# Fitting an antibody to the YcgL domain of Noc_2718

The starting design is an antibody Fv that sits across the strands of its target, the YcgL domain of the putative HAD-like hydrolase Noc_2718 from Nitrosococcus oceani.

Target: QSCAIYRSCKRNDSYLYVESQDDFSRVPGKLLEMLGKLEFVMRLELRPEISLAQANTREVMQMLREKGYFLQLSSREYRRS

Starting design: VH: QVQLQQSGPRLVRPSQTLSLTCAISGDSVTRTGNYWSWIRQSPSRGLEWLGRTYYKSRWYDDYAVSVKSRITVNPDTSRNQFTLQLNSVTPEDTALYYCARALKLPYAEGDTVNYWGQGTLVTVSS VL: QSALTQPASVSGSPGQSITISCTGTSSDVENLKDVSWYQQHPDKAPKVLLYEFGGSASGVSSRFSGSKSGNTASLTISGLQAEDQADYHCSSYASNGKIVFGGGTKLTVL

The predicted pose of the binder on its target:
């Protein structure tokens, strides 16, 4: 499963995954309005064996297949000393 | 497109403070999710991460253990820039200094630098 | 020395594939985690090639790919071209959240 990952410039800590770079046709218009300008970050080939977190990788792949996008609203920040 | 423009002196005497500035265009120093970092490079040590500052409801910083007692990284929101201050320098601090923007991607444990400044060669000598 | 070990140099001919390794060598880089790769041409700043999990940065050819097995990550460049001649650095996450870099690998295209 290939995807392209974008970062919202308007909404903090928000990432949008789409099936192919520059193709937002399957993303709801209201979601694009909420996210505002998008910064391309990377092109990634998703596979079940990629150890993001096993459940999260499969969820991302399923959502991309079914809806054409996946929205990640935040990442956990580890506190450092 | 994000650009990082560095400035500061290139010659510093031992025991003095090294100060460098990184001006940001195309992004905001207060944008959450950006990790404003300093990295240096020398022939003997290669690339060496020094520290970072970032905004998430408040300002945070993290520093490499090797320089923690001497380093400060400060944001300047009014000028949209951030600075490096390294106290009590010795000739071993001679290096090419880079400012950088790093991102911590979802599910990642650490930062990846995706924009680098042009570099400033700083020489520490009498 | 660096907590990540890379070969000092590698070489290859145009059209060949080469691999650059990055191995965790200290307790601070136990079970080598999220590895990123940077390319650096002479007299220029590094630029990101591959993010964690092998994701390609903007403008990076599919000839560049990353993999990881155990405590070793690998950058593979297929279809080697003259412009690939550069230094390559890996980076990872150490305990306490600090970034660590490998010592760098000089790639020569013959």
């Amino acid at each position: 499963q290939s995807c392209a990952i974008y970062r919202s410039c308007k909404r903090n800590d928000s990432y949008l995954y789409v099936e192919s770079q520059d193709d937002f046709s399957r993303v709801p218009g209201k979601l694009l309005e909420m996210l505002g300008k998008l910064e391309f970050v990377m092109r990634l080939e998703l596979r079940p064996e990629i150890s993001l977190a096993q459940a999260n990788t499969r969820e991302v792949m399923q959502m991309l297949r079914e809806k054409g996008y996946f929205l990640q609203l935040s990442s956990r920040e580890y506190r450092r000393s | 497109q994000v650009q990082l423009q560095q400035s500061g002196p290139r010659l510093v005497r031992p025991s003095q403070t090294l100060s460098l500035t990184c001006a940001i265009s195309g992004d905001s120093v207060t944008r959450t999710g950006n990790y404003w970092s300093w990295i240096r490079q020398s022939p003997s040590r290669g690339l060496e991460w020094l520290g970072r500052t970032y905004y998430k409801s408040r300002w945070y910083d993290d520093y490499a253990v090797s320089v923690k007692s001497r380093i400060t990284v400060n944001p300047d929101t009014s000028r949209n820039q951030f600075t490096l201050q390294l106290n009590s320098v010795t000739p071993e601090d001679t290096a090419l200094y880079y400012c950088a923007r790093a991102l911590k991607l979802p599910y990642a444990e650490g930062d990846t630098v995706n924009y680098w400044g042009q570099g400033t060669l700083v020489t520490v000598s009498s | 020395q660096s907590a990540l070990t890379q070969p000092a140099s590698v070489s290859g001919s145009p059209g060949q594939s080469i691999t650059i390794s990055c191995t965790g060598t200290s307790s601070d880089v136990e079970n080598l985690k999220d590895v990123s790769w940077y390319q650096q041409h002479p007299d220029k700043a590094p630029k990101v090639l591959l993010y964690e999990f092998g994701g390609s940065a903007s403008g990076v050819s599919s000839r560049f790919s990353g993999s990881k097995s155990g405590n070793t990550a690998s950058l593979t460049i297929s279809g080697l071209q003259a412009e690939d001649q550069a230094d390559y650095h890996c980076s990872s996450y150490a305990s306490n959240g600090k970034i660590v870099f490998g010592g760098g690998t000089k790639l020569t295209v013959l």

H: and L: mark the antibody's heavy and light chains, each numbered sequentially; target residues have no prefix. Every structure, gain, loss and unchanged result here comes from computation rather than measurement.

In the CDR-H1 loop, H:N34 hydrogen-bonds to R7 and H:R31 forms a salt bridge with E39. CDR-H3 adds a second bridge to E39 through H:R101 and lays hydrophobic side chains against Y15, V41, M42 and L52. CDR-L2 touches F40, I50 and L52 and pairs with the backbone of R43.

Each variant builds on the best design so far, and its substitutions carry forward only where stated.

## The central strands and their edges

What does H:P106V + L:S56Q do? The pair is predicted to be tolerated, without gain. Valine, compact and nonpolar like proline, keeps the CDR-H3 packing against Y15 and Q72. Glutamine retains the backbone bond to R43 and adds another hydrogen bond there, while the antibody shifts.

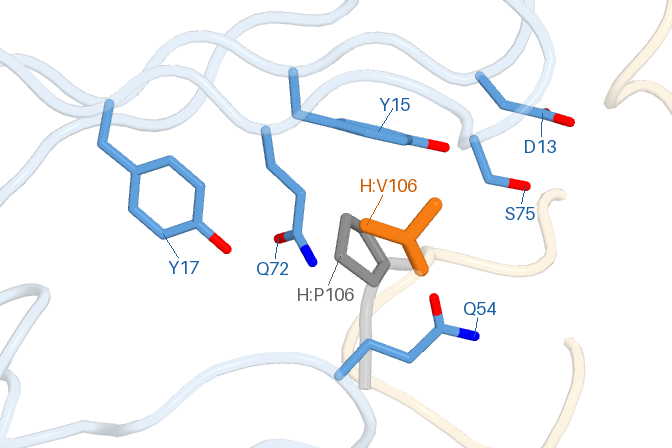
H:P106V near target Y15 and Q72, with the old side chain gray, the new one orange and target residues blue. Each close-up shows one of several predicted models, with close polar atoms joined by dashes; some don't hold up in repeat predictions, and the text doesn't count them.

How does H:N34Q + H:Y35N + H:L103Y fare? Predicted affinity is about the same. Although the pose moves, glutamine still hydrogen-bonds to R7 and tyrosine takes over leucine's packing against it. Position H:35 makes no lasting contact either way.

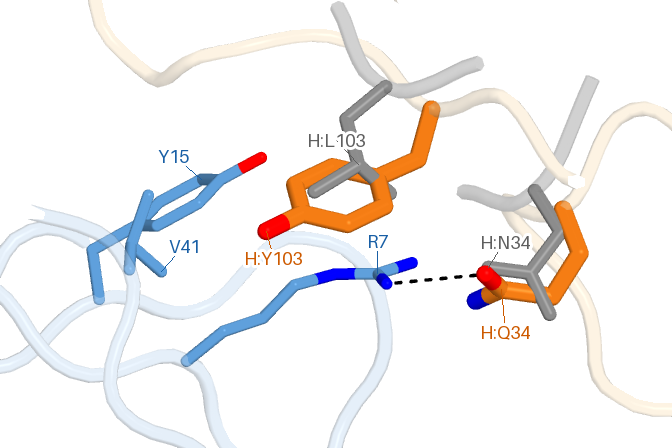
H:L103Y and H:N34Q beside target R7, Y15 and V41.

What about H:K104W + L:F53Q + L:S56V? These substitutions are predicted to be tolerated. Tryptophan only grazes Y15, as lysine does. Glutamine keeps I50 but gives up L52, and valine rests against R43 with the backbone bond intact.

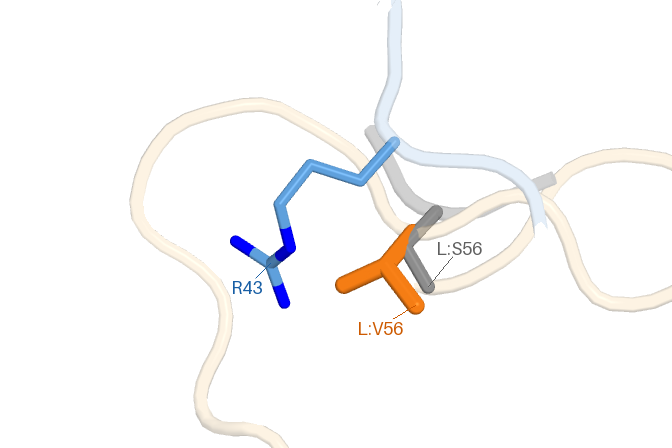
L:S56V beside target R43.

Does H:G33K + H:E109Y + L:A57F help? No, predicted affinity is lower. All three positions start with little or no contact. Now lysine forms a salt bridge with E77, tyrosine reaches A53 and Y78, and phenylalanine meets M42. However, H:L105 and framework residue L:Y51 both lose V41, which may outweigh those additions.

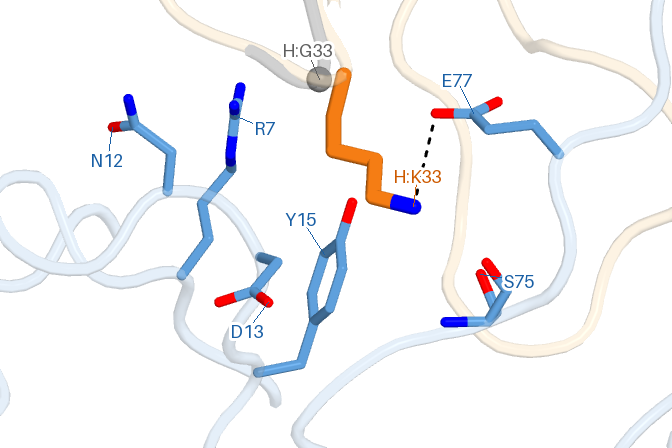
H:G33K near target D13, S75 and E77.

What follows from H:N114H + L:S58W? The pair is predicted to be severely damaging. Histidine hydrogen-bonds to E39, which asparagine hardly reaches, and tryptophan replaces serine against F40. The antibody shifts and H:Y107 loses L52, so the added bulk may disturb the wider fit.

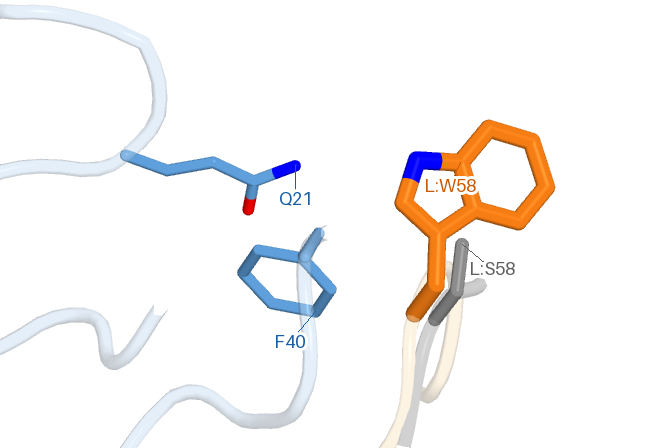
L:S58W near target Q21 and F40.

## The surface around L44 and I50

How does H:D111E + L:F53H compare? Predicted affinity is slightly higher, and both substitutions carry forward. Histidine keeps phenylalanine's contact with I50 but not L52, while neither acid at H:111 steadily engages the target. The contacts do not explain this small gain.

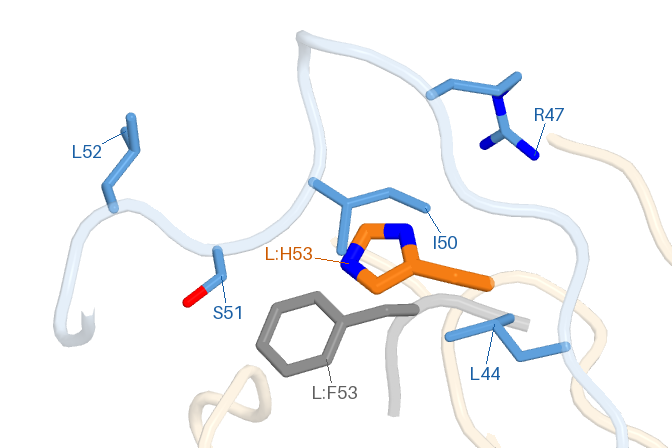
L:F53H near target L44, I50 and L52.

Where does H:T32D + H:Y107K + L:G54I lead? It is predicted to be damaging. H:Y107, by now resting on M42 and L44, gives way to a lysine that touches S51 instead, and aspartate sits near the similarly charged D13. Lost hydrophobic packing and repulsion could both contribute, despite isoleucine reaching L44 and I50.

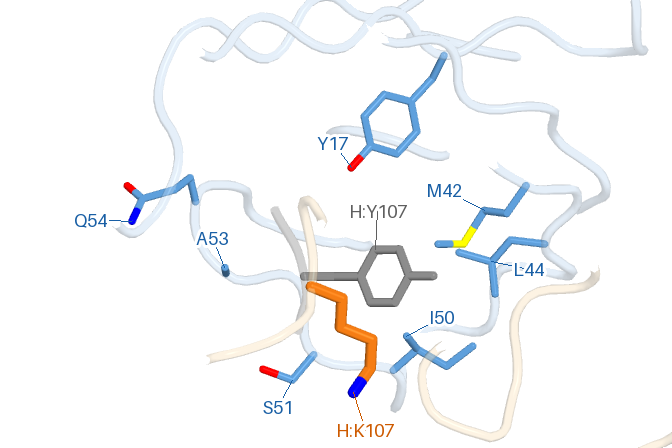
H:Y107K near target M42, L44 and S51.

Do the charge changes in L:E30K + L:H53E + L:N96D matter? Predicted affinity hardly moves. Glutamate stays against I50 and adds a salt bridge with R47. The other positions, in CDR-L1 and CDR-L3, have no stable target partner before or after.

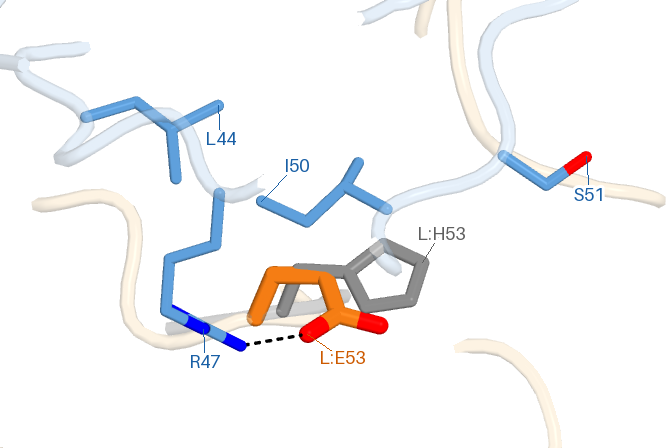
L:H53E beside target R47 and I50.

What happens with H:K56H + L:G54Y + L:S56F? The variant has lower predicted affinity. Histidine in CDR-H2 trades a like-charge encounter with R76 for packing on Y78, tyrosine reaches L44 and L52, and phenylalanine leans on R43. Meanwhile, CDR-H3 loses contacts with Y15, V41 and M42, possibly the greater cost.

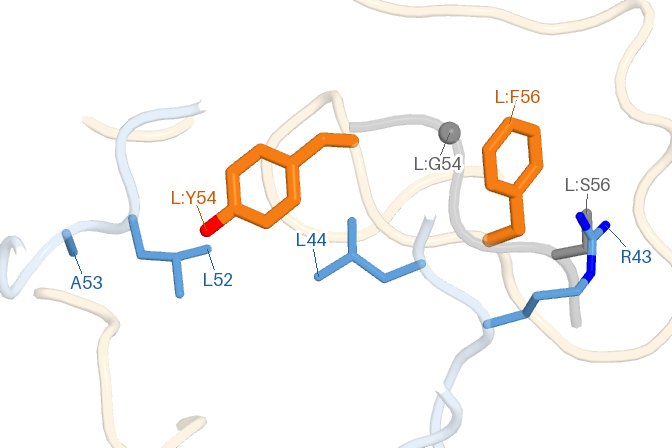
L:S56F and L:G54Y near target R43, L44 and L52.

## CDR-H3 and its neighboring loops

What is the effect of H:T32G + H:Y107L + L:S56R? The combination is predicted to be advantageous and becomes the best design so far. Glycine keeps the backbone bond to R7 and adds one to N12. Leucine retains M42, loses L44 and pairs its backbone with A53. These new bonds may offset placing arginine beside the positive R43, though no substitution is tested alone.

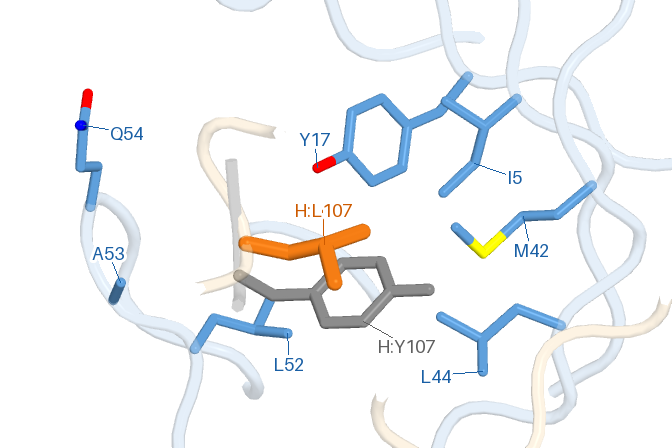
H:Y107L near target M42, L44 and A53.

Does H:G32T + L:N31Y + L:R56S change the picture? It is predicted to be tolerated, with no improvement. Threonine packs against N12 but lacks glycine's backbone bonds, while serine removes the like charge near R43, so the effects may cancel. Neither residue at L:31 holds a contact.

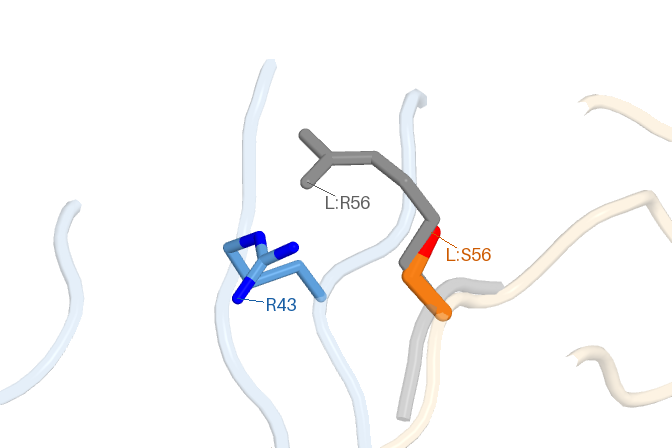
L:R56S beside target R43.

How does the interface take H:S57D + H:P106H + H:A108V? Predicted affinity is slightly lower. Histidine reaches D13, R76 and E77 but loses proline's packing on Q72 and backbone pairing with Q54, perhaps a poor exchange. Valine only brushes S51 and A53, and position H:57 remains unengaged.

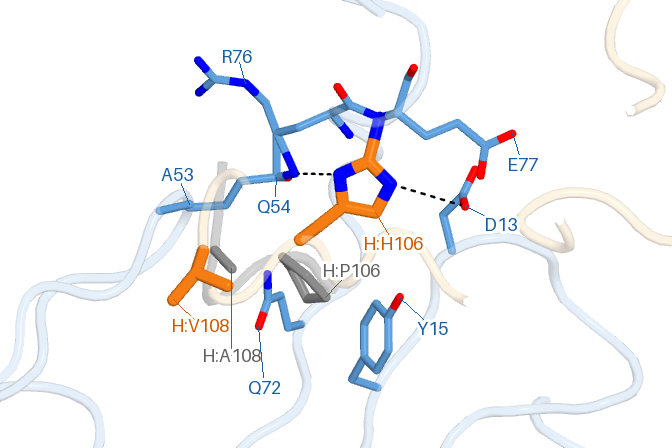
H:P106H and H:A108V near target Y15, A53, Q54 and Q72.

What comes of H:E109W + L:H53F + L:S58I? The result is a similar predicted affinity. Tryptophan extends the contact at A53 to S51 and L52, phenylalanine adds L52 to I50, and isoleucine stays on F40. More hydrophobic contact does not automatically improve a design.

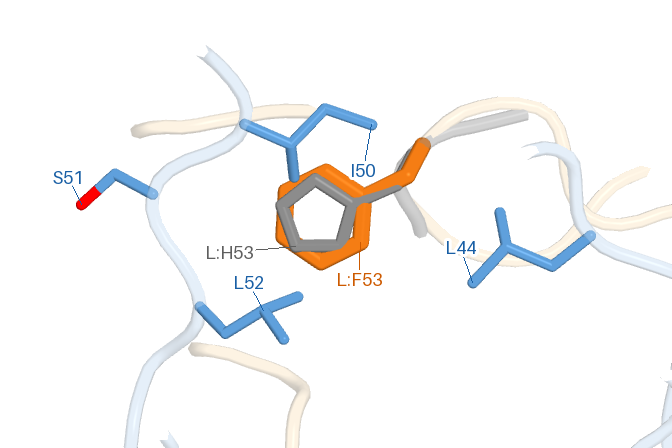
L:H53F beside target I50 and L52.

And H:L107Y + L:N31Y + L:R56S? Predicted affinity is higher, and all three carry forward. Where leucine packs only against M42, H:Y107 spans M42, L44, I50 and L52. Serine replaces the like charge beside R43 with a hydrogen bond, and L:Y31 has no steady partner. The same light-chain pair brings no gain alongside H:G32T, which points toward H:Y107 without isolating it.

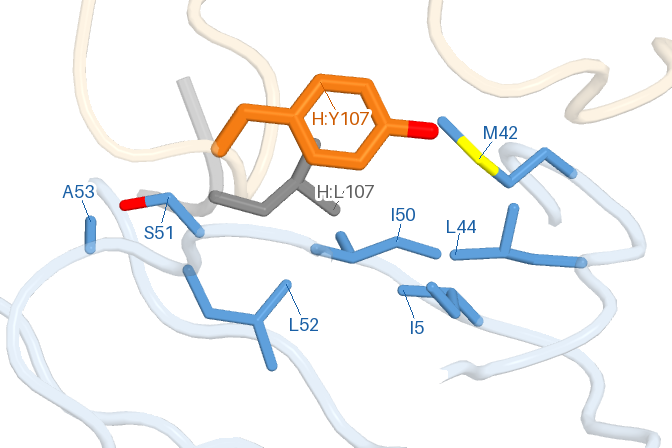
H:L107Y among target M42, L44, I50 and L52.

What does H:Y107V + H:G110Q + L:H53V bring? Predicted affinity is far lower. H:V107 keeps M42 and L52 but loses L44 and I50. Although L:V53 touches both of those and glutamine gains a hydrogen bond to R80, they may be unable to replace the broad aromatic ring.

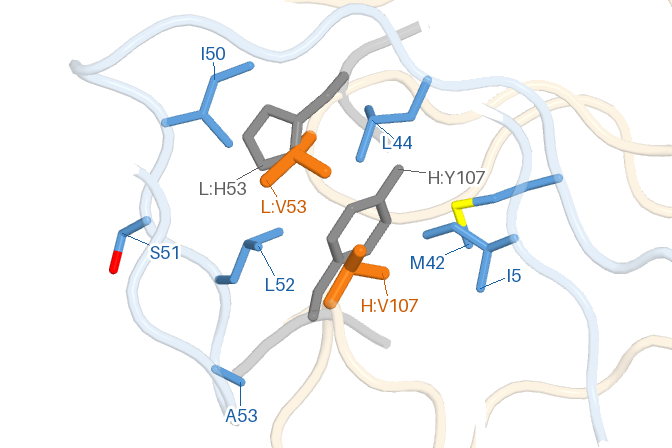
H:Y107V and L:H53V near target M42, L44, I50 and L52.

## Around R7, Y15 and E39

How do the acids in H:N34D + H:L103E + H:N114D fare? Together they are predicted to be strongly damaging. The first two turn neutral contacts with R7 into salt bridges, but H:D114 puts negative charge beside E39, and H:R31 loses its bridge to that residue. Disruption around E39 is a plausible cause.

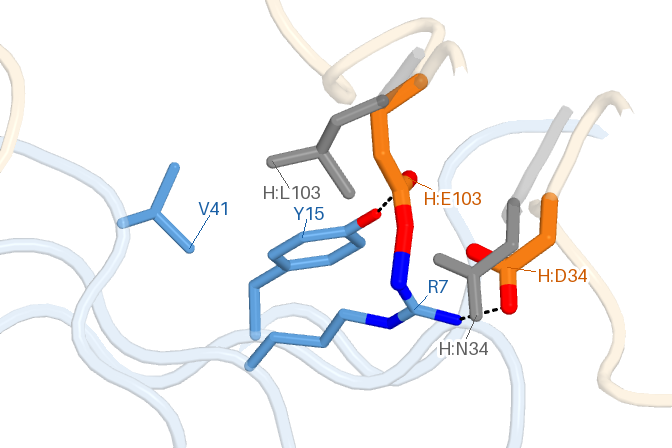
H:L103E and H:N34D near target R7, Y15 and V41.

What of H:G32T + H:N34D + L:H53Q? Predicted affinity is essentially unchanged. Threonine rests on N12 without glycine's backbone bonds, and glutamine keeps I50 while bonding to R47. Aspartate again bridges to R7, so H:N34D alone is unlikely to explain the previous loss.

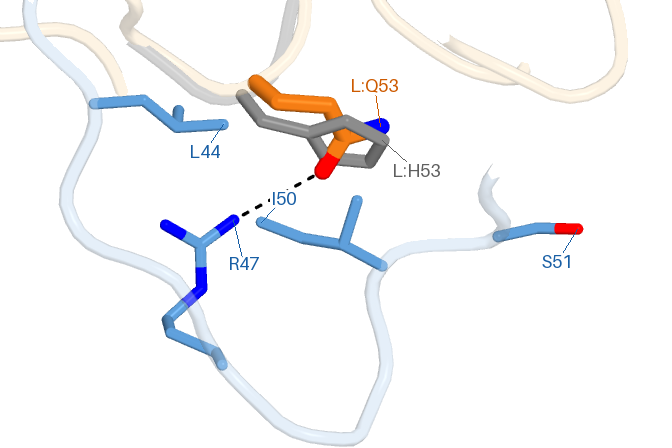
L:H53Q beside target R47 and I50.

Does H:L105Y + L:Y51W + L:H53I suit this surface? No, predicted affinity is much lower. Tyrosine turns a glancing contact into packing on I5 and Y15 and a bond to Y17. Tryptophan adds V41, and isoleucine exchanges I50 for M42 and L44. Accommodating them may strain the fit of CDR-H1, which loses bonds to E39 and N12.

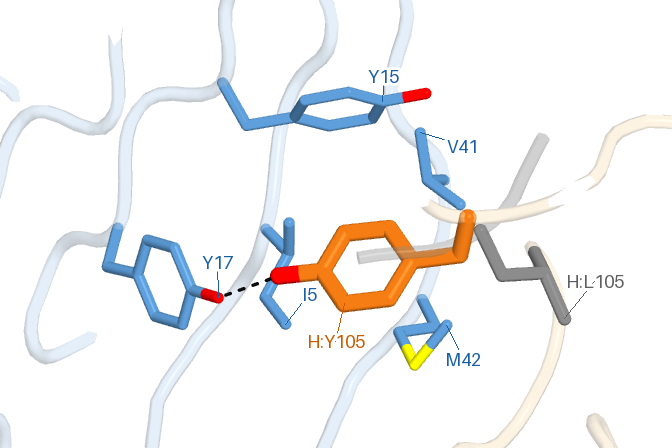
H:L105Y near target I5, Y15 and Y17.

How does H:N34F + H:A108I turn out? The pair is predicted to be highly damaging. Phenylalanine lies against R7 but cannot supply asparagine's hydrogen bond, while isoleucine loses alanine's packing and backbone pairing with S51. Either loss could matter.

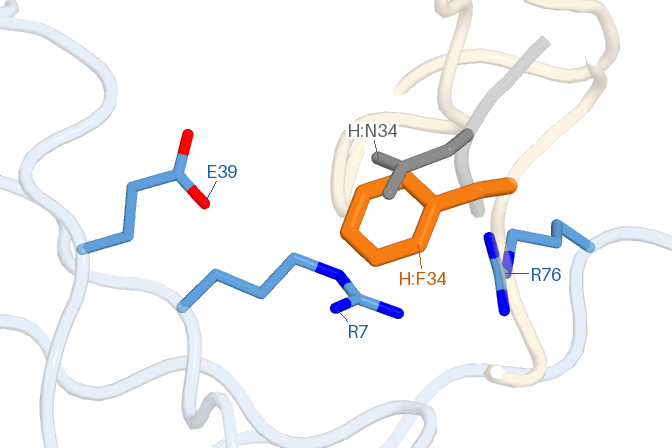
H:N34F near target R7, E39 and R76.

## What this target wants

The best design overall carries H:T32G + H:D111E + L:N31Y + L:F53H. Its predicted affinity is far higher than the starting design's, and its interface is modelled with confidence.

Final design: VH: QVQLQQSGPRLVRPSQTLSLTCAISGDSVTRGGNYWSWIRQSPSRGLEWLGRTYYKSRWYDDYAVSVKSRITVNPDTSRNQFTLQLNSVTPEDTALYYCARALKLPYAEGETVNYWGQGTLVTVSS VL: QSALTQPASVSGSPGQSITISCTGTSSDVEYLKDVSWYQQHPDKAPKVLLYEHGGSASGVSSRFSGSKSGNTASLTISGLQAEDQADYHCSSYASNGKIVFGGGTKLTVL

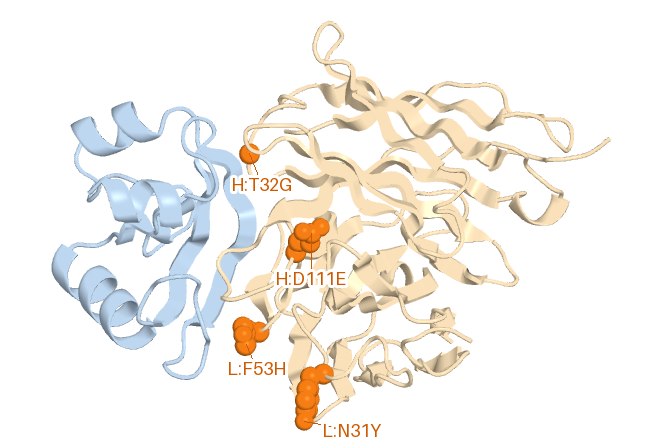
The final complex, with the target pale blue, the binder pale orange and side chains that differ from the start as orange spheres.

The predictions favor a broad hydrophobic side chain, here tyrosine, at H:107 over M42, L44, I50 and L52. Compact neighbors at H:106 and H:108 appear to help the backbone pair with A53 and S51. R7 is suited by a hydrogen-bond acceptor at H:34 and uncharged packing at H:103, with glycine at H:32 offering backbone bonds. E39 pairs with the arginines at H:31 and H:101.

The light chain appears more permissive. L:53 accepts aromatic or polar residues against I50, and L:56 keeps its backbone bond to R43 with every side chain tried.

Because substitutions come in groups, the cautions are inferences. The predictions disfavor lysine or valine at H:107, phenylalanine at H:34, histidine or aspartate at H:114, and bulk in place of glycine at H:33 or L:54. New contacts are worth judging by what they cost across the rest of the interface.